# Tuning a minibinder against ribosomal protein bS6

The target is bS6, a protein of the small ribosomal subunit, from Thermoactinomycetaceae. Its binding site spans several strands and neighbouring loops, mixing hydrophobic and aromatic side chains with charged ones.

Target sequence: MSKYEIMFIVRPNVEEEKLTDARNKIQDVINQRGGQITETNDMGRRRFAYVINHDQQKYHEGLYTVYQFETTDASTLTELDRVINIDDRIIRHLTINLDEK

Starting binder, 84 residues: SPKRYVLSRRTYLLVVLDLLGPPKDSDSPDDRELNERFAKGIESGDMEAYLRNLSDEEAERYAAAAIAILKRSGVDTSELVVRQ

Predicted complex (target, then binder):
């Protein structure tokens, strides 16, 4: 069982329902592959000190979410990257293996 | 009780740099180095890959610098904690 952390940022102009849907898709990838989310963190809307460019759009703020999770199935990371990269609501993400130094 | 978000060093660094940007008007060598690294991450167009490619030693050092900057900033980000 390896421990991971994923942070992702949703663009600011989504409705709450669409934000929840994006979060659920990420949780579903983890859960469907036998993983378990151990901590959820809704860090809310935050303004960047600089500009994030994504899909030819400029963003000055975003909606931050951080999950910690455990899994024995490394394909979870590949599938998270795939699902996030095709989702135009998610403008930034970072996945870290907490067991590697 | 106050909510605290416990974050890995790389995630903490990214969040702090997103919120505060590179340090300004600093005499600290670590702050200047962190500023240069942040600028390079922005210029790369892929901050996440840049942060993942930091060595563990660099990530630890830069997270420590980011903690120091956060404490000096006067911005209320006391809810952010680096995972030990």
């Amino acid at each position: 069982m390896s421990k991971y952390e994923i942070m992702f940022i949703v663009r600011p102009n989504v409705e709450e329902e669409k934000l929840t849907d994006a979060r659920n898709k990420i949780q579903d990838v983890i859960n469907q592959r036998g993983g378990q989310i151990t901590e959820t963190n809704d860090m809310g809307r935050r303004r960047f000190a600089y500009v994030i460019n994504h899909d030819q759009q400029k963003y000055h703020e975003g909606l931050y979410t951080v999950y910690q999770f455990e899994t024995t199935d490394a394909s979870t990371l590949t599938e998270l990257d795939r699902v996030i990269n095709i989702d135009d609501r998610i403008i930034r993400h970072l996945t870290i293996n907490l067991d590697e130094k | 009780s106050p909510k605290r978000y416990v974050l890995s060093r790389r995630t903490y660094l990214l969040v702090v740099l997103d919120l505060l940007g590179p340090p300004k008007d600093s005499d600290s060598p670590d702050d200047r180095e962190l500023n240069e690294r942040f600028a390079k991450g922005i210029e790369s167009g892929d901050m996440e890959a840049y942060l993942r490619n930091l060595s563990d030693e660099e990530a630890e050092r830069y997270a420590a610098a980011a903690i120091a900057i956060l404490k000096r900033s006067g911005v209320d980000t006391s809810e952010l904690v680096v995972r030990q």

All structures and binding effects here are model predictions, so experiments might show something different. Each mutant is made from and compared with the parent, the best design so far. Mutations are always in the binder, and target residues are marked as such.

## 1. L17F and D31A

Problem: What follows from combining L17F in helix 1 with D31A in helix 2?

Solution: Predicted affinity rises, and both mutations are kept. L17 only grazes target Y50, whereas F17 packs against it. Binder L19 also gains packing with target Y64, while binder L7 and D18 stop packing against target M43 and Y50, respectively. Position 31 has no lasting target contact in either form. The pairing of aromatic rings is a plausible cause, but neither mutation is tested alone.

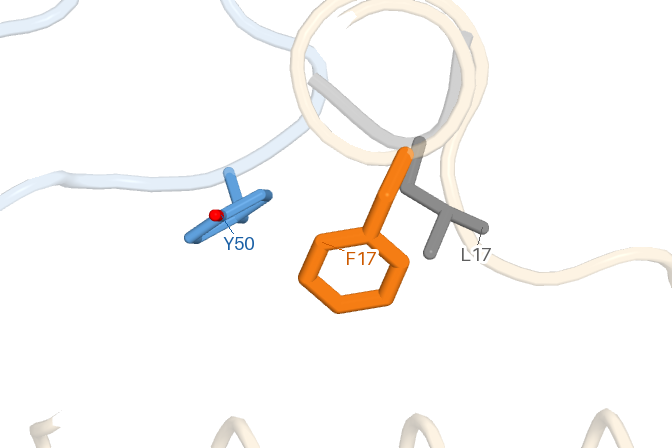
L17F beside target Y50, with the old side chain in gray, the new one in orange and the target in blue. Each close-up shows one of several predicted models, with close polar atoms joined by dashes; the text follows the consensus of the predictions, so the two can differ.

## 2. E36K

Problem: Does reversing a charge in helix 2 with E36K matter?

Solution: The mutation is predicted to be tolerated, and the parent stays. Neither side chain holds a contact with the target, which probably makes the charge here unimportant.

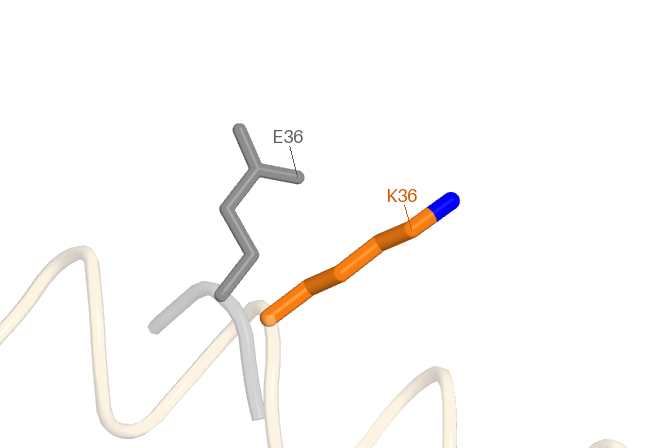
E36K, with no target residue near enough to draw.

## 3. L19Q

Problem: How does the polar substitution L19Q in helix 1 fare?

Solution: It ranks level with the parent and is set aside. L19 lies against target R46 and Y64. Glutamine loses the tyrosine contact but keeps the arginine and adds a hydrogen bond to it, while binder L7 regains target M43. These changes may offset one another.

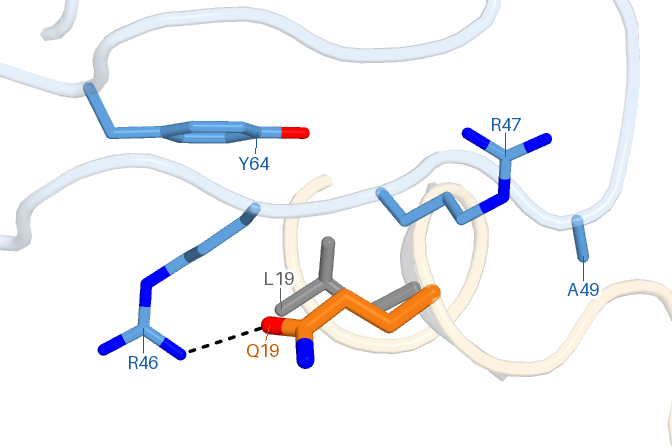
L19Q among target R46, R47, A49 and Y64.

## 4. E48Q

Problem: What happens when E48Q removes a charge from helix 3?

Solution: Predicted affinity holds steady, so the parent remains. E48 packs against target R92 and forms a salt bridge with it. The neutral amide instead hydrogen-bonds to target H93 and rests on target H93 and L94, perhaps compensating for the lost bridge.

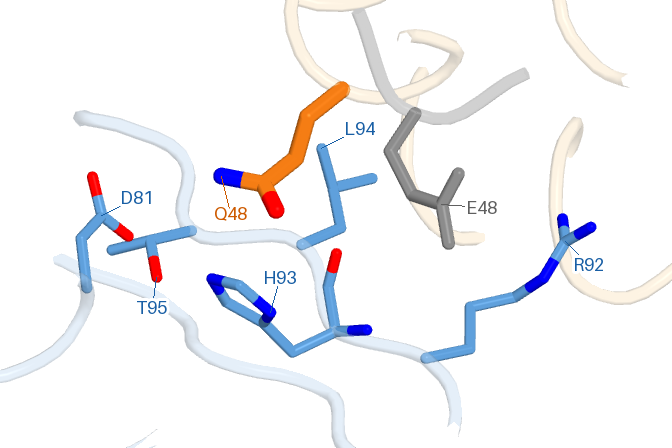
E48Q with target D81, R92, H93, L94 and T95.

## 5. S8R and E79Q

Problem: What do two loop mutations, S8R and E79Q, do together?

Solution: They bring a large predicted loss and are dropped. S8 makes both backbone and side-chain hydrogen bonds to target E5; arginine keeps only the backbone bond and lies against target E5 and L98. Q79 merely brushes target R46, with which E79 forms a salt bridge. Binder R83 also loses its bridge to target E39 and its packing with target Q68. Losing several polar links at once may explain the result, but the two mutations' shares cannot be separated.

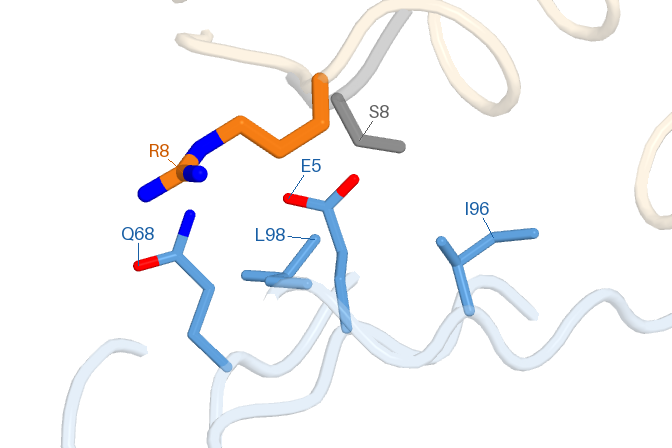
S8R near target E5, Q68, I96 and L98.

## 6. L20Y

Problem: What is the effect of adding an aromatic ring to helix 1 with L20Y?

Solution: The mutation is predicted to be advantageous and joins the parent. Leucine and tyrosine both make only glancing contact with target A49, so the contacts do not explain the gain.

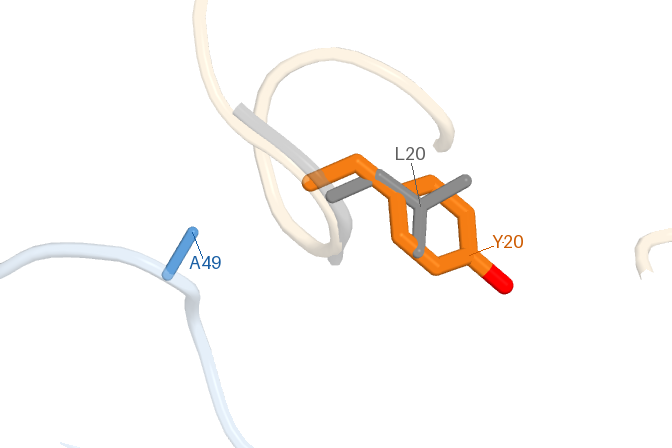
L20Y next to target A49.

## 7. L14K

Problem: How does the binder respond to a positive charge in helix 1, through L14K?

Solution: The mutant ranks about the same and is not adopted. L14 nestles against target M7, R92 and L94. Lysine retains the packing with target M7 and hydrogen-bonds to target Y50, but brings a like charge near target R92, whose salt bridge with binder D18 disappears. Its long carbon chain and new bond may balance those costs.

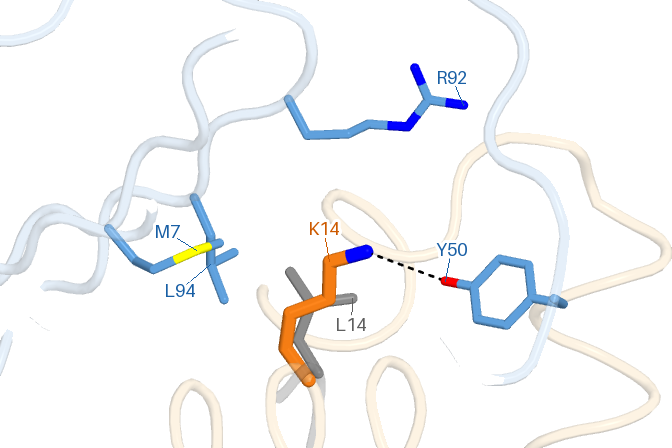
L14K among target M7, Y50, R92 and L94.

## 8. D56Y

Problem: What comes of D56Y, which trades an acid for an aromatic residue in helix 4?

Solution: Predicted binding is essentially unchanged, and the parent stands. Both residues lean on target K101, and new packing between binder R83 and target L98 brings no evident benefit.

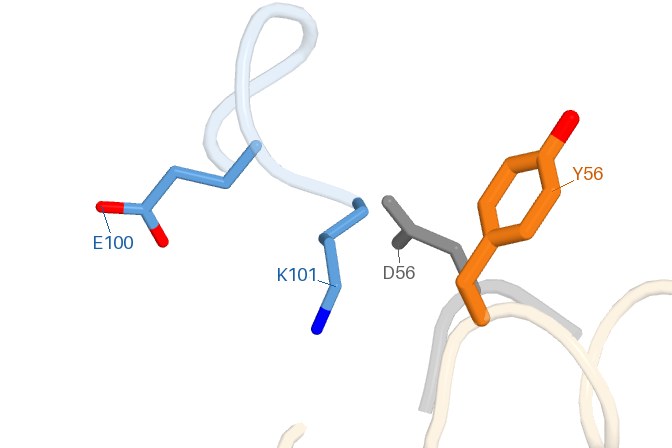
D56Y beside target E100 and K101.

## 9. D56K

Problem: What about a charge reversal at the same position, D56K?

Solution: This too is predicted to be tolerated, without displacing the parent. Lysine packs against target K101 as aspartate does, suggesting that this contact depends little on charge.

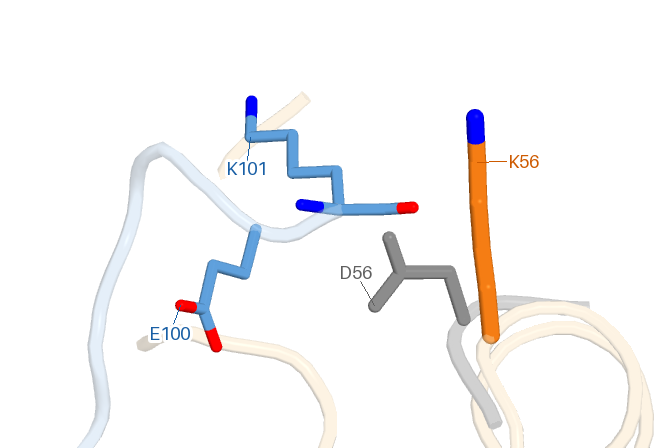
D56K beside target E100 and K101.

## 10. V6R

Problem: Does V6R, a long charged residue in strand 1, alter the ranking?

Solution: The ranking hardly moves, and V6 stays. Valine and arginine alike only skim target E5 and Q68, so the added charge appears to find no firm partner.

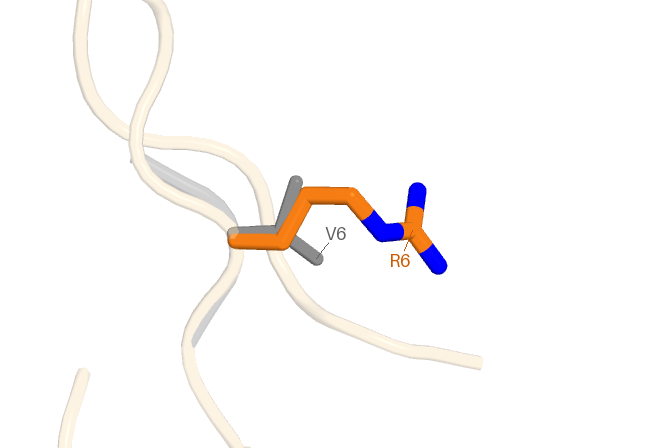
V6R, with no target residue within drawing range.

## 11. L14N

Problem: How does a short amide in helix 1, L14N, compare with the parent?

Solution: Predicted affinity falls, so L14 is retained. Asparagine still contacts target M7 and hydrogen-bonds to target R92, and binder D18 regains packing with target Y50. However, leucine's packing against target R92 and L94 is gone. Lysine gives up that packing too without a predicted loss, so the difference may lie in its longer nonpolar stem or its bond to target Y50.

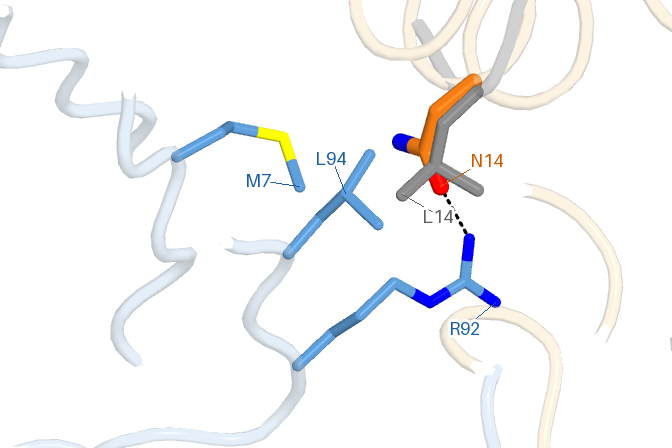
L14N with target M7, R92 and L94.

## 12. V6Q and E79D

Problem: What results from V6Q in strand 1 together with the loop mutation E79D?

Solution: The pair is predicted to be neutral and is not carried forward. Position 6 remains at the fringe of target E5 and Q68, and the shorter acid at 79 preserves the salt bridge to target R46. Binder D18 loses its packing with target Y64. Charge may matter more than length at 79, though this mutant does not isolate it.

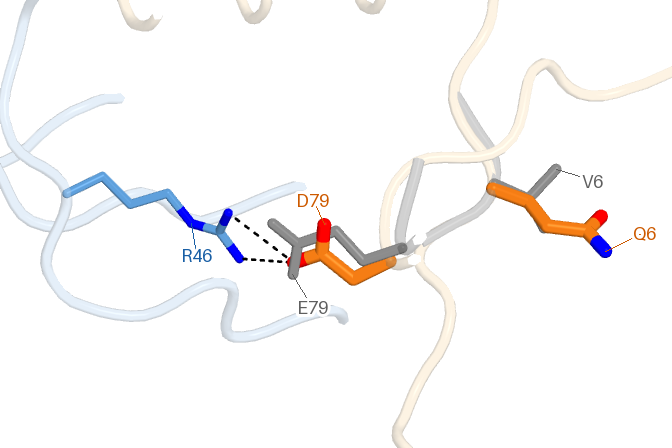
V6Q and E79D, shown with target R46.

## 13. D18I

Problem: What happens when D18I makes a helix 1 position hydrophobic?

Solution: The mutation is predicted to be damaging and is rejected. D18 hydrogen-bonds to target Y50 and Y64 and forms a salt bridge with target R92. Isoleucine keeps the backbone bond to target A49 and packs against target F48 and I52, but cannot make those side-chain bonds. Binder L14 and E48 also lose their packing with target R92. Nonpolar contact seems a poor replacement for this polar network.

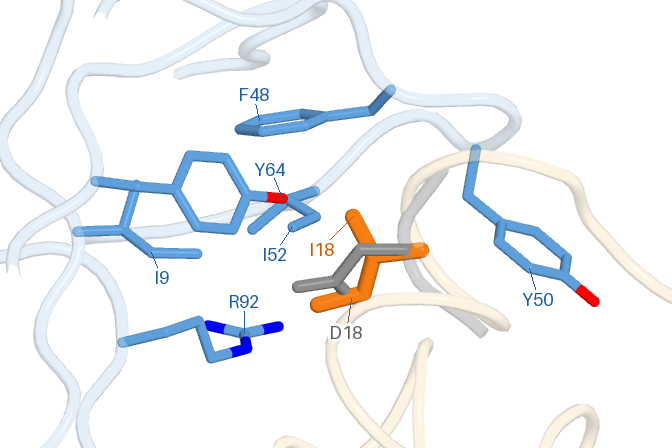
D18I among target I9, F48, Y50, I52, Y64 and R92.

## 14. R37L

Problem: What happens when R37L makes a helix 2 position hydrophobic?

Solution: The mutant ranks better and becomes the parent. Neither residue has a persistent target contact, although binder R83 shifts its packing from target Q68 to target L98. An effect on the binder's own fold is possible, but the contacts offer no clear explanation.

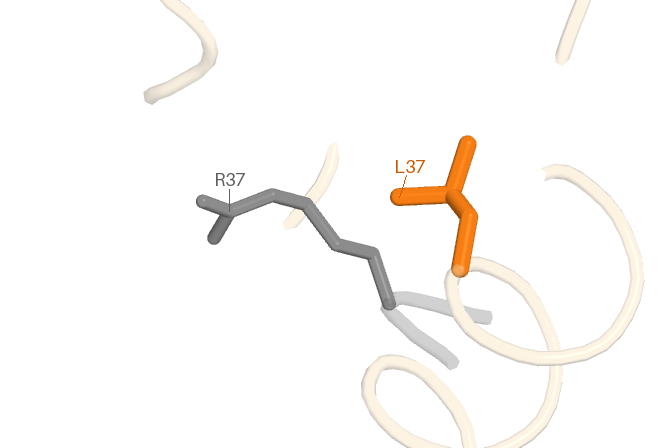
R37L, with no target residue close enough to show.

## 15. R10I

Problem: How does R10I, a branched nonpolar residue in helix 1, perform?

Solution: There is no clear predicted gain or loss, and R10 stays. Both side chains rest against target I96, suggesting that arginine serves here through its carbon chain more than its charge.

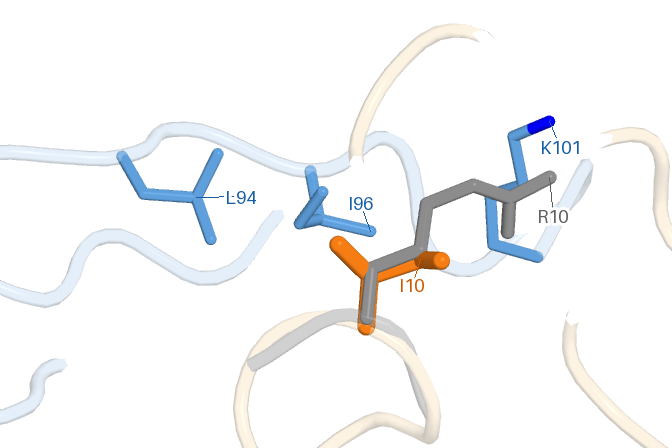
R10I near target L94, I96 and K101.

## 16. D56Y

Problem: How does D56Y in helix 4 fare now that the parent carries R37L?

Solution: It again ranks alongside the parent and is left out. In this background, D56 also hydrogen-bonds to the backbone of target K101. Tyrosine keeps only the packing, so that bond appears dispensable.

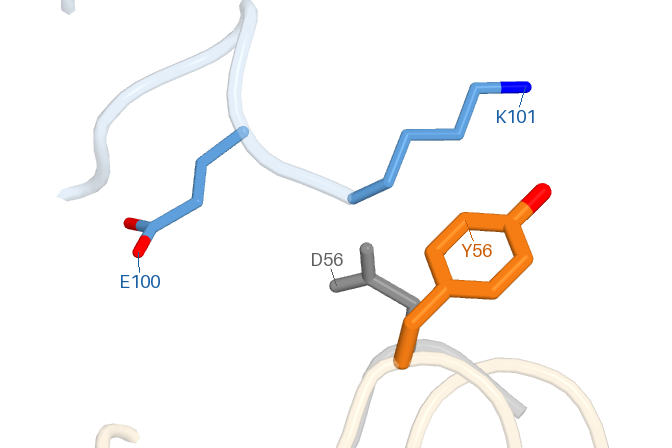
D56Y with target E100 and K101.

## 17. L80F

Problem: What does a larger side chain in strand 2, L80F, change?

Solution: Predicted affinity stays much the same, and the parent is retained. Phenylalanine settles against target M43, which leucine scarcely reaches, and binder V15 gains contact with it too. Extra packing need not yield a predicted gain.

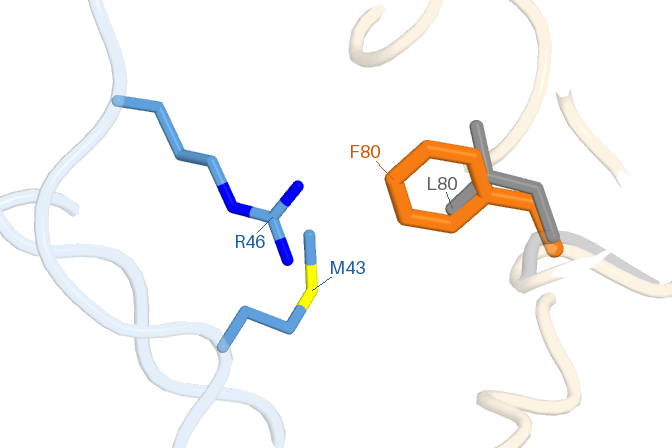
L80F beside target M43 and R46.

## 18. P23E and D56N

Problem: What is the joint effect of P23E in a loop and D56N in helix 4?

Solution: The mutant ranks worse, and neither mutation is kept. N56 preserves aspartate's contacts with target K101 and adds a hydrogen bond to the backbone of target E100. Position 23 has no stable target contact either way. Elsewhere, target Y50 loses its hydrogen bond with binder D18 and its packing with binder F38 and I42, while binder V15, D18 and P22 gain packing with target M7, R92 and Y50, respectively. Removing a rigid proline may rearrange this region, but P23E is not tested alone.

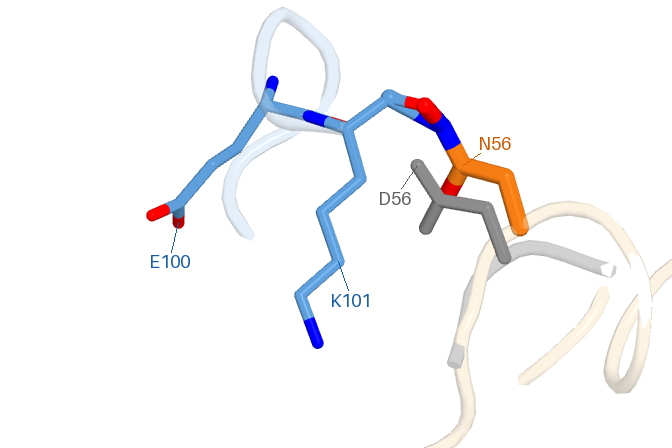
D56N next to target E100 and K101.

## 19. R83K

Problem: Does swapping one basic loop residue for another, R83K, make a difference?

Solution: The swap is predicted to be tolerated, and the parent stays. Lysine keeps the packing with target L98 but loses the salt bridge to target E39. New hydrogen bonds, from binder K3 to target N41 and from the binder's V6 backbone to target Q68, may compensate.

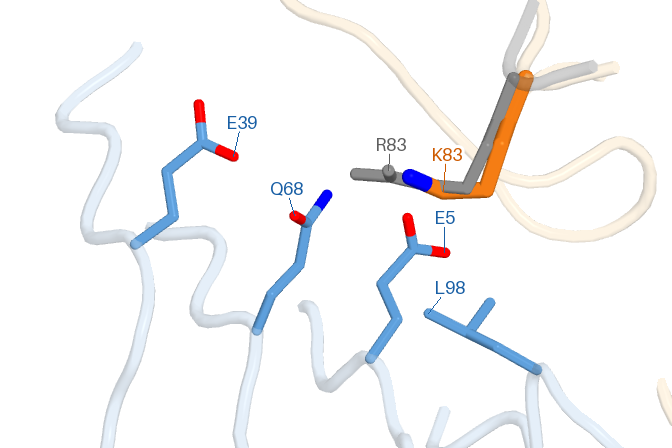
R83K among target E5, E39, Q68 and L98.

## The best design and what the target favors

The best design is mutant 14, which carries L17F, L20Y, D31A and R37L. It ranks far better than the start, and its interface is predicted with confidence.

Final sequence: SPKRYVLSRRTYLLVVFDLYGPPKDSDSPDARELNELFAKGIESGDMEAYLRNLSDEEAERYAAAAIAILKRSGVDTSELVVRQ

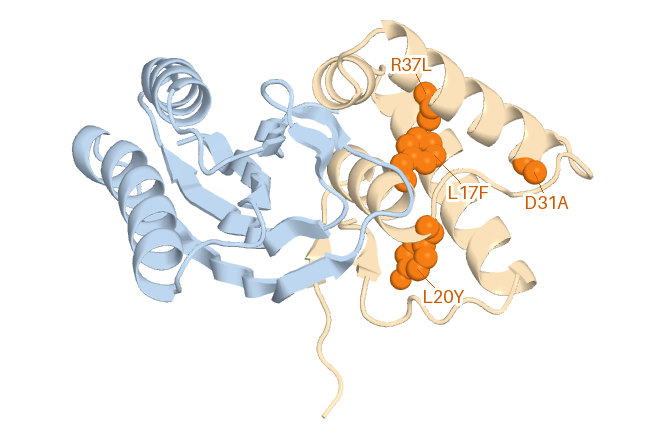
The final complex, with the target in pale blue, the binder in pale orange and side chains that differ from the start as orange spheres.

Helix 1 carries much of the modelled interface. The predictions favor aspartate at binder position 18, bonding to target Y50, Y64 and R92, and a side chain with a substantial nonpolar portion at 14, against target M7. Binder S8 and T11 hydrogen-bond to target E5, while binder F38 and I42 pack around target Y50. Binder Y5 and L7 add packing on the target's strands, though neither is varied.

The predictions also favor tyrosine at 20, leucine at 37, and phenylalanine at 17 together with alanine at 31, even though none is a main contact in the final complex. Binder positions 6, 10, 19, 36, 48, 56, 80 and 83 accept the single mutations tried.

The changes they disfavor are isoleucine at 18, asparagine at 14, P23E with D56N and, most strongly, S8R with E79Q. As those pairs remain unresolved, the cautious reading of the predictions is to keep serine at 8, proline at 23 and an acid at 79 facing target R46.